# Reading a nanobody interface with fluoroacetyl-CoA thioesterase

The target is a bacterial fluoroacetyl-CoA thioesterase: MKANVPLGASAEVSLKASPETLASYVGSGGLDVFSTPWMIALMERAAAAAAEPCLDPAFTTVGIAVDVRHLAGTPPGATVKAVAKLISADGARLTFEVRAEDPWGLIGEGRHERMIVDADRFLGRVSGRASGAPGNEEGR

The starting nanobody, numbered sequentially along its chain: EVQLVESGGGLVQPGRSLTLSCAASGFKITDYAMGWYRQAPGKQRELVAAIGPLWNEYADSVKGRFTISRDNAKNSIYLQMNSLRPEDTALYYCAAATRITGRWYWGQGTQVTVSS

Predicted complex (target, then binder):
């Protein structure tokens, strides 16, 4: 069971700048423009989509770093497209180049890192952190 | 001074066509994100169509029936609305947004009513 995501693996995903994605709704700003958190979420979706088909079913990826710039505002209702492309792999650590566009051009770009993990093992470690001081919770 | 003036609305029967026009002044339309929004009574304002250098945007409900276009020499955008339906009844706004700050400029709107 090894990471087998080839360099250059890529995916594109899109969404419309719905009211829930606007900076005014998410609280990341006061303007009715597509929010930075949602641009990052879309870029992360693209990177996950590029990697997941290349993995054995027991494995997935988790996001560990985001380093992007948001360069332009997108008006409500317009489509944002994000593309991720794998540019390096160091063991289980994957580095993606990520970009986002709207009808008028580039709106964001940068890098995103994901780690390949065994899904059950990762979830087990997460559950262990939650119950690491169990007090009166004896459910496991 | 930035101004947007819509025209071409009216009362039409279902299945008919209308062309909306928006004349812009005080800026070049090529420098702005330009589009058409609409608001029906009791509903939120929604994007109908936008025109950009990479692609044109359309709401799913109008795709294939409406066409956005522009004439840079007249500093104007247009919305050709074919096969109109009662659910297209709304106040239609021309909109311009700055690329850097996302500040909106709106026209006063032109009413389109589709009724038999």
């Amino acid at each position: 069971m090894k990471a087998n995501v080839p360099l250059g693996a890529s995916a594109e995903v899109s969404l419309k700048a719905s009211p829930e994605t606007l900076a005014s709704y998410v609280g990341s700003g006061g303007l009715d423009v597509f929010s930075t958190p949602w641009m990052i979420a879309l870029m992360e979706r693209a990177a996950a989509a590029a990697a997941e088909p290349c993995l054995d079913p027991a494995f997935t990826t988790v996001g560990i770093a985001v380093d992007v710039r948001h360069l332009a505002g997108t008006p409500p209702g317009a489509t944002v497209k994000a593309v991720a492309k794998l540019i390096s792999a160091d063991g289980a650590r994957l580095t993606f180049e990520v970009r986002a566009e709207d009808p008028w051009g580039l709106i964001g770009e940068g890098r995103h890192e994901r780690m390949i993990v065994d899904a059950d093992r990762f979830l087990g470690r997460v559950s262990g952190r939650a119950s690491g001081a169990p007090g009166n919770e004896e459910g496991r | 001074e930035v101004q947007l003036v819509e025209s071409g609305g009216g009362l039409v029967q279902p299945g008919r066509s209308l062309t909306l026009s928006c004349a812009a002044s005080g800026f070049k339309i090529t420098d702005y994100a330009m589009g058409w929004y609409r608001q029906a009574p009791g509903k939120q304002r929604e994007l109908v169509a936008a025109i950009g250098p990479l692609w044109n945007e359309y709401a799913d409900s109008v795709k294939g029936r409406f066409t956005i276009s522009r004439d840079n020499a007249k500093n104007s955008i247009y919305l050709q609305m074919n096969s109109l339906r009662p659910e297209d009844t709304a106040l239609y706004y021309c909109a311009a947004a700055t690329r850097i700050t996302g500040r909106w400029y709106w026209g006063q709107g032109t009413q389109v009513t589709v009724s038999s």

All structures and binding effects described here are predicted by computation, not measured.

## 1. Does Thr98Asp leave binding unchanged?

No, predicted binding goes up, and this mutant becomes the current lead. Neither threonine nor aspartate at this CDR3 position keeps a steady contact with the target. The binder's neighboring Arg99 does gain a contact with target Ala72, so the benefit may be indirect, perhaps through the shape of the loop.

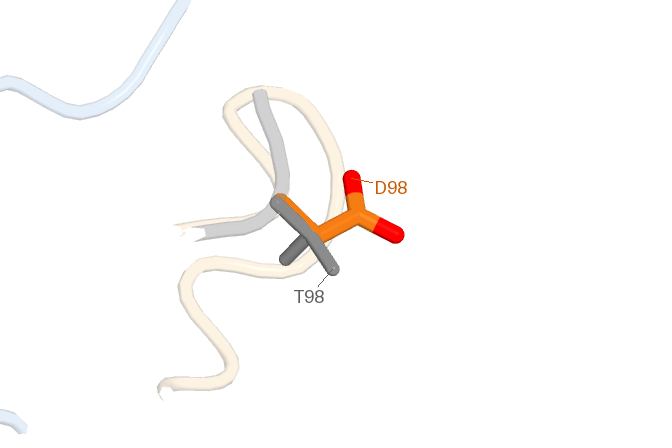
Thr98Asp, with the old side chain in gray and the new one in orange; target residues, blue in close-ups, are too distant to be drawn here. These views use one predicted model apiece and draw its polar contacts as dashes; the text goes by what most predictions agree on, which may be fewer bonds.

## 2. Is Leu54Phe bad news for binding?

Yes, modelled binding suffers badly. In CDR2, Leu54 rests against target Glu101, Pro103 and Gly105, and its backbone hydrogen-bonds to that of Pro103. Phenylalanine keeps the bond but trades the Glu101 contact for one with target Trp104. The larger, flat ring probably fits this spot less well, and leucine stays.

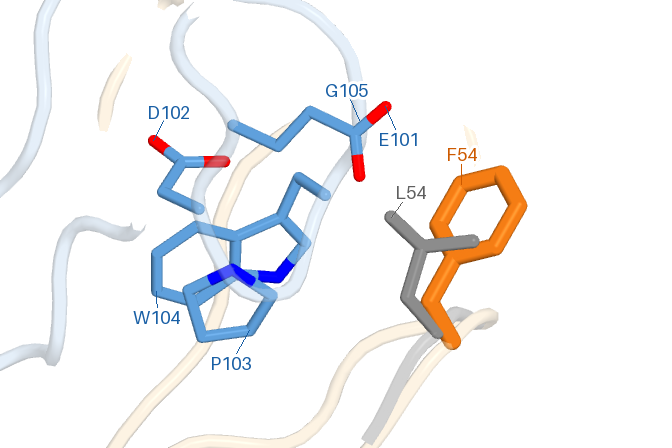
Leu54Phe beside target residues Glu101 through Gly105.

## 3. Is Ala33Gly an upgrade?

No, it is predicted to be a steep downgrade. Ala33, in CDR1, sits against target Pro75 and Trp104, whereas glycine only grazes the tryptophan. The binder's Arg99 also loses its contact with target Ala72. Removing the methyl group likely leaves a gap against these nonpolar rings and may loosen the backbone.

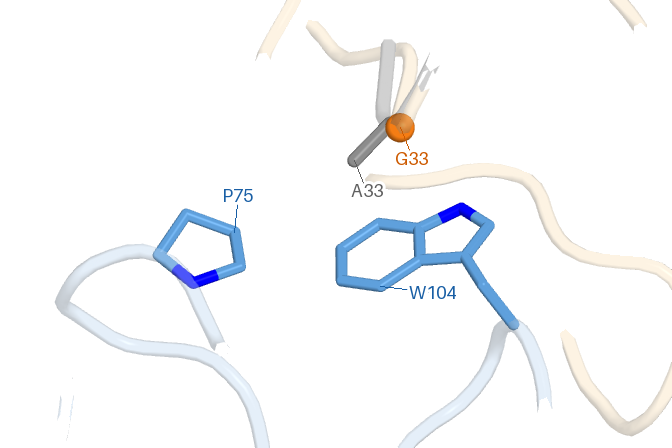
Ala33Gly with target Pro75 and Trp104.

## 4. Is binding impaired by Ile51Leu?

Yes, computed binding is severely impaired. This CDR2 residue hydrogen-bonds to target Trp104 through its backbone both before and after the substitution. Farther away, binder Arg99 loses touch with target Ala72. The local contacts do not explain so large a drop, though moving the side chain's branch point may disturb the nanobody's own packing.

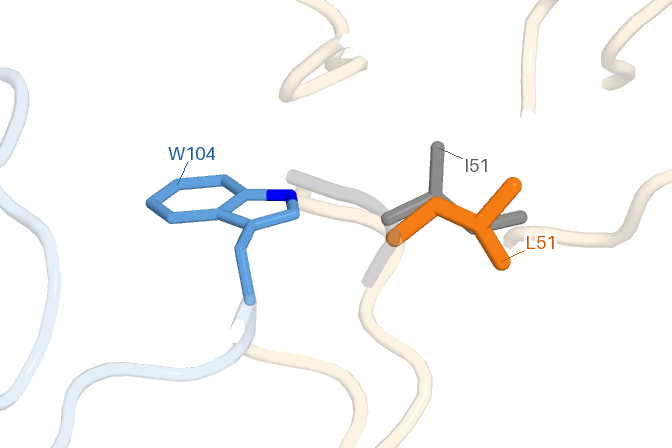
Ile51Leu with target Trp104.

## 5. Does Pro53Ala leave binding unchanged?

Yes, predicted binding is about the same, so the current lead keeps proline. Either residue at this CDR2 position lies against target Trp104. Alanine adds a backbone hydrogen bond to target Pro103, but any gain may be offset by the loss of proline's rigidity.

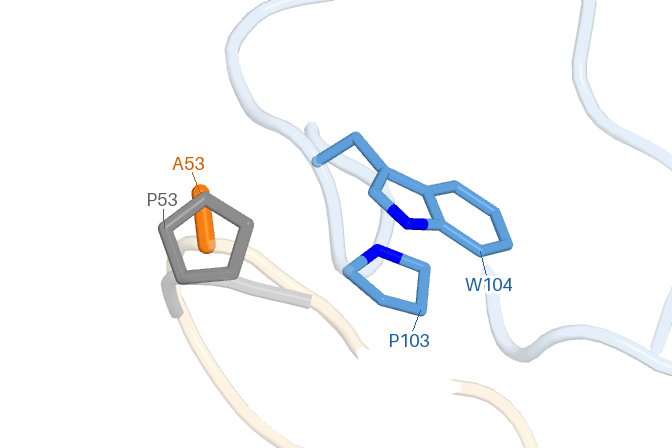
Pro53Ala with target Pro103 and Trp104.

## 6. Does Gly102Tyr spell trouble for binding?

No, the news is good: modelled binding rises, and Tyr102 joins Asp98 in the current lead. Glycine at this CDR3 position only brushes target Leu31 and Val33. Tyrosine settles against both and reaches target Gly73 too. The likely benefit is that a side chain now covers a hydrophobic patch that glycine leaves mostly bare.

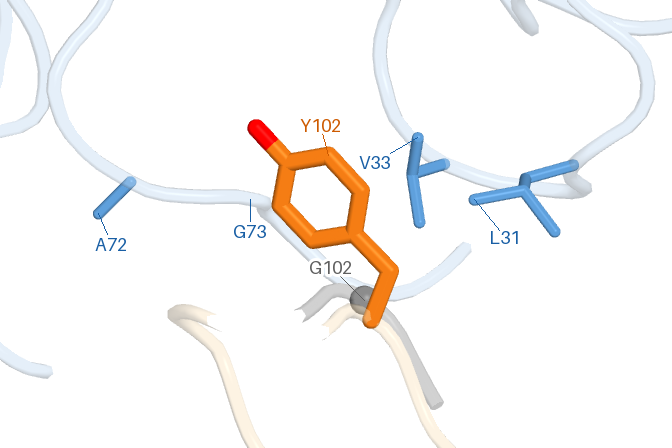
Gly102Tyr with target Leu31, Val33, Ala72 and Gly73.

## 7. Is Tyr102Gln an upgrade?

No, the prediction is a downgrade, and tyrosine stays. Glutamine still meets target Leu31 and Val33 but not Gly73, while binder Ala33 picks up a contact with target Pro75. A polar amide is probably a poorer partner than an aromatic ring for the target's leucine and valine.

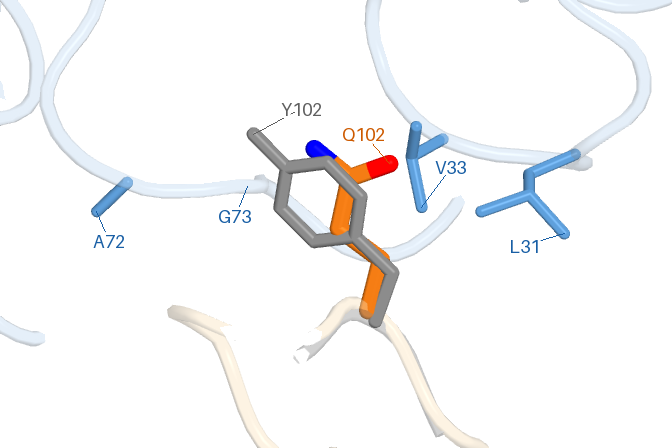
Tyr102Gln with target Leu31, Val33, Ala72 and Gly73.

## 8. Is binding impaired by Trp55Val?

Yes, it is expected to be greatly impaired. In CDR2, Trp55 spreads across target Thr79, Lys81, Asp102 and Pro103. The valine mutant cannot be placed on the target with confidence, so its contacts are unknown. Presumably valine is too small to replace the broad indole surface.

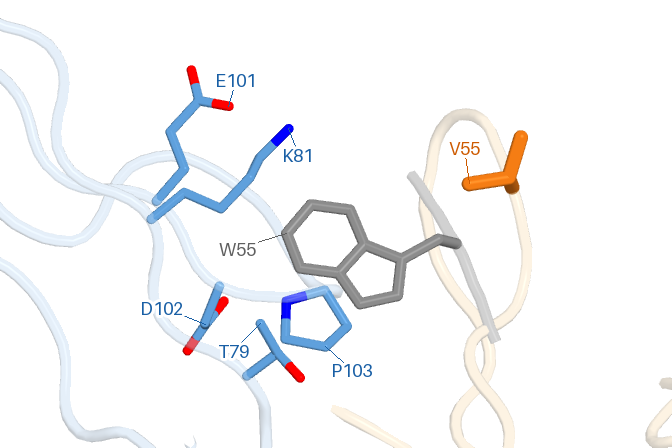
Trp55Val with target Thr79, Lys81 and Glu101 through Pro103.

## 9. Does Ala33Trp leave binding unchanged?

No, computed binding goes down sharply. In the current lead, Ala33 contacts target Trp104. Tryptophan keeps that contact and adds target Pro75, and binder Leu54 now touches target Trp104 as well. However, binder Arg99 loses its contact with target Ala72 and its backbone hydrogen bond to target Gly73. The bulky ring seems to win local contacts at the cost of displacing CDR3.

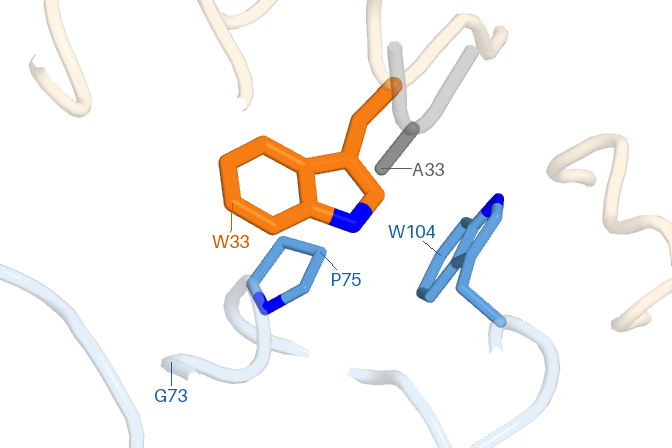
Ala33Trp with target Gly73, Pro75 and Trp104.

## 10. Is Tyr102Val bad news for binding?

No, the prediction is roughly neutral, and the current lead keeps tyrosine. Like glutamine, valine contacts target Leu31 and Val33 and gives up Gly73. Since only glutamine is penalized, nonpolar character appears to matter more here than an aromatic ring or a long reach.

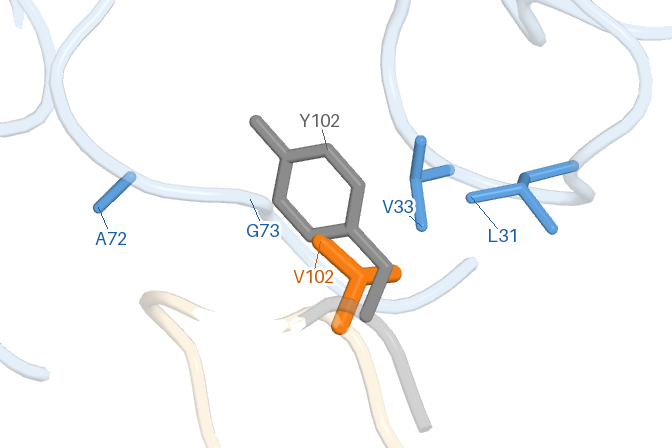
Tyr102Val with target Leu31, Val33, Ala72 and Gly73.

## 11. Is Leu54Ile an upgrade?

No, it is a downgrade in modelled binding. Both isomers touch target Pro103 and Gly105 and make the backbone hydrogen bond to Pro103, so the contacts leave the loss unexplained. Together with the phenylalanine result, it suggests that leucine's particular shape matters, beyond its hydrophobicity.

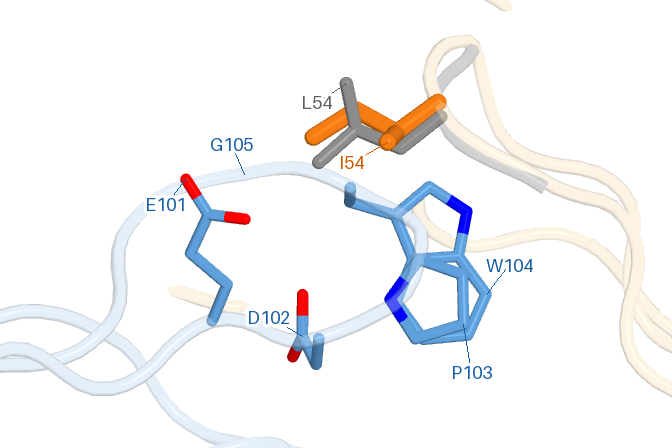
Leu54Ile beside target residues Glu101 through Gly105.

## 12. Is binding impaired by Arg99Lys?

No, predicted binding is essentially preserved, and arginine stays. Both residues at this CDR3 position lean on target Ala72 and Trp104, hydrogen-bond to the backbone of target Gly73 and form a salt bridge with target Asp102. A long side chain with a positive tip seems to be enough.

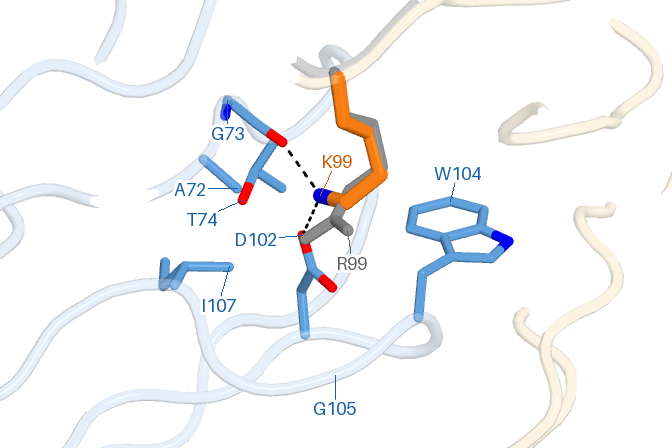
Arg99Lys with target residues including Ala72, Gly73, Asp102 and Trp104.

## 13. Does Ala97Phe leave binding unchanged?

No, computed binding goes up, and Phe97 enters the current lead. Alanine at this CDR3 position scarcely reaches target Pro75. Phenylalanine nestles against target Val33, Gly73 and Pro75, and binder Arg99 gains packing against that same glycine. The ring probably fills spare room over a largely nonpolar surface.

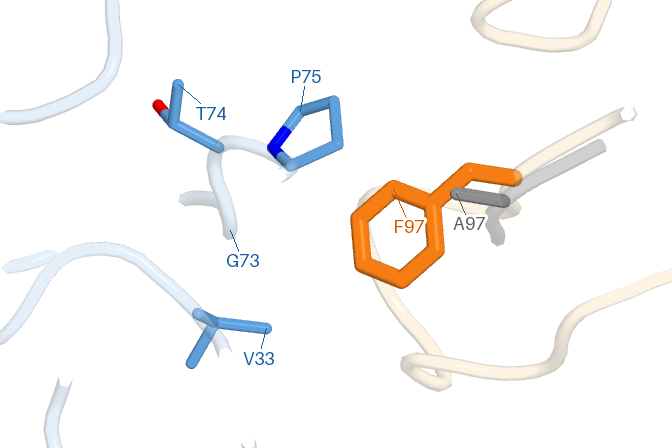
Ala97Phe with target Val33, Gly73, Thr74 and Pro75.

## 14. With Phe97 in place, is Arg99Lys bad news for binding?

No, it is again predicted to be about neutral, so arginine remains. Lysine loses the packing against target Gly73 but adds a hydrogen bond to its backbone. The other contacts survive, including the salt bridge to target Asp102, which fits the idea that either positive residue serves.

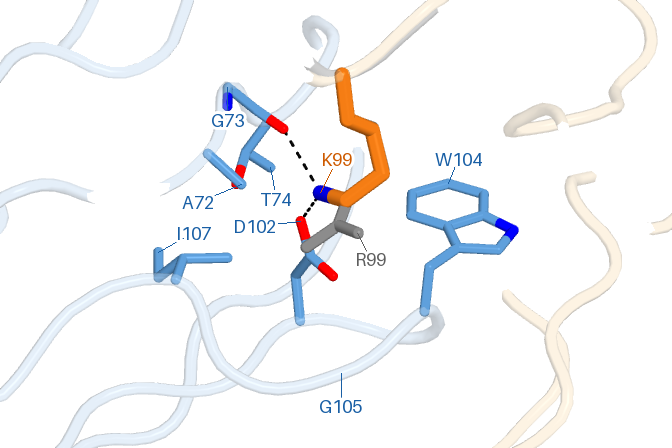
Arg99Lys with nearby target residues, among them Ala72, Gly73, Asp102 and Trp104.

## 15. Is Ala33Gly an upgrade alongside Phe97 and Tyr102?

No, it is still a predicted downgrade, though milder than before. Alanine's contact with target Trp104 fades to a glancing one, and binder Arg99 stops packing against target Gly73. The added CDR3 contacts may cushion the loss of the methyl group, but alanine stays.

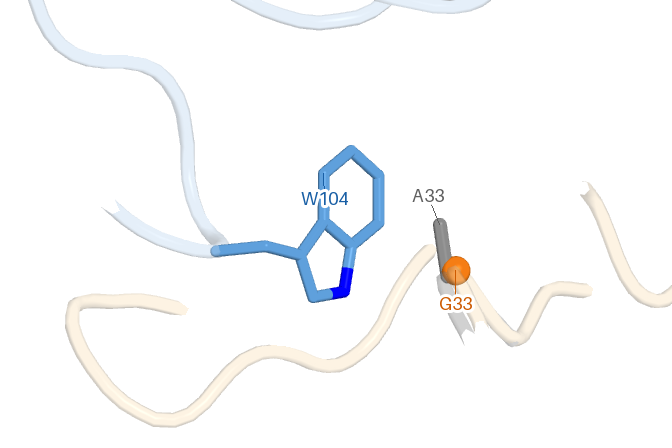
Ala33Gly with target Trp104.

## What this target wants from a binder

The best design of the series is Ala97Phe+Thr98Asp+Gly102Tyr, which has a confidently modelled interface and is predicted to bind far better than the starting nanobody.

Its sequence: EVQLVESGGGLVQPGRSLTLSCAASGFKITDYAMGWYRQAPGKQRELVAAIGPLWNEYADSVKGRFTISRDNAKNSIYLQMNSLRPEDTALYYCAAFDRITYRWYWGQGTQVTVSS

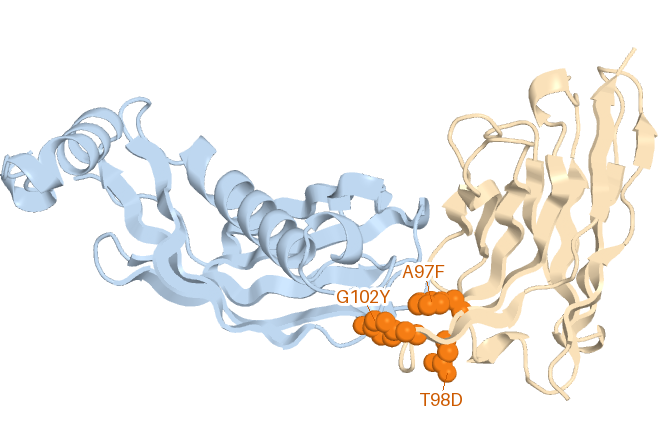
The whole final complex, with the target in pale blue, the binder in pale orange and the side chains that differ from the start as orange spheres.

The predictions favor a binder that fits closely around the target's Pro103 and Trp104. On the nanobody, that means alanine at 33, isoleucine at 51, leucine at 54 and a broad tryptophan at 55, with either proline or alanine at 53. Binder Glu57 and Asp60 also form salt bridges with target Lys16, although no mutant tests their importance.

In CDR3, the predictions favor covering the target's nonpolar Leu31, Val33 and Pro75, using phenylalanine at binder position 97 and tyrosine or valine at 102. Aspartate is preferred to threonine at 98, apparently for indirect reasons, and arginine or lysine at 99 pairs with target Asp102.

The substitutions to avoid, by these predictions, are glycine or a bulky ring at binder position 33, a small residue such as valine at 55, and glycine or glutamine at 102. Even conservative hydrophobic swaps at 51 and 54 lower computed binding, so similar chemistry is no guarantee of a similar fit.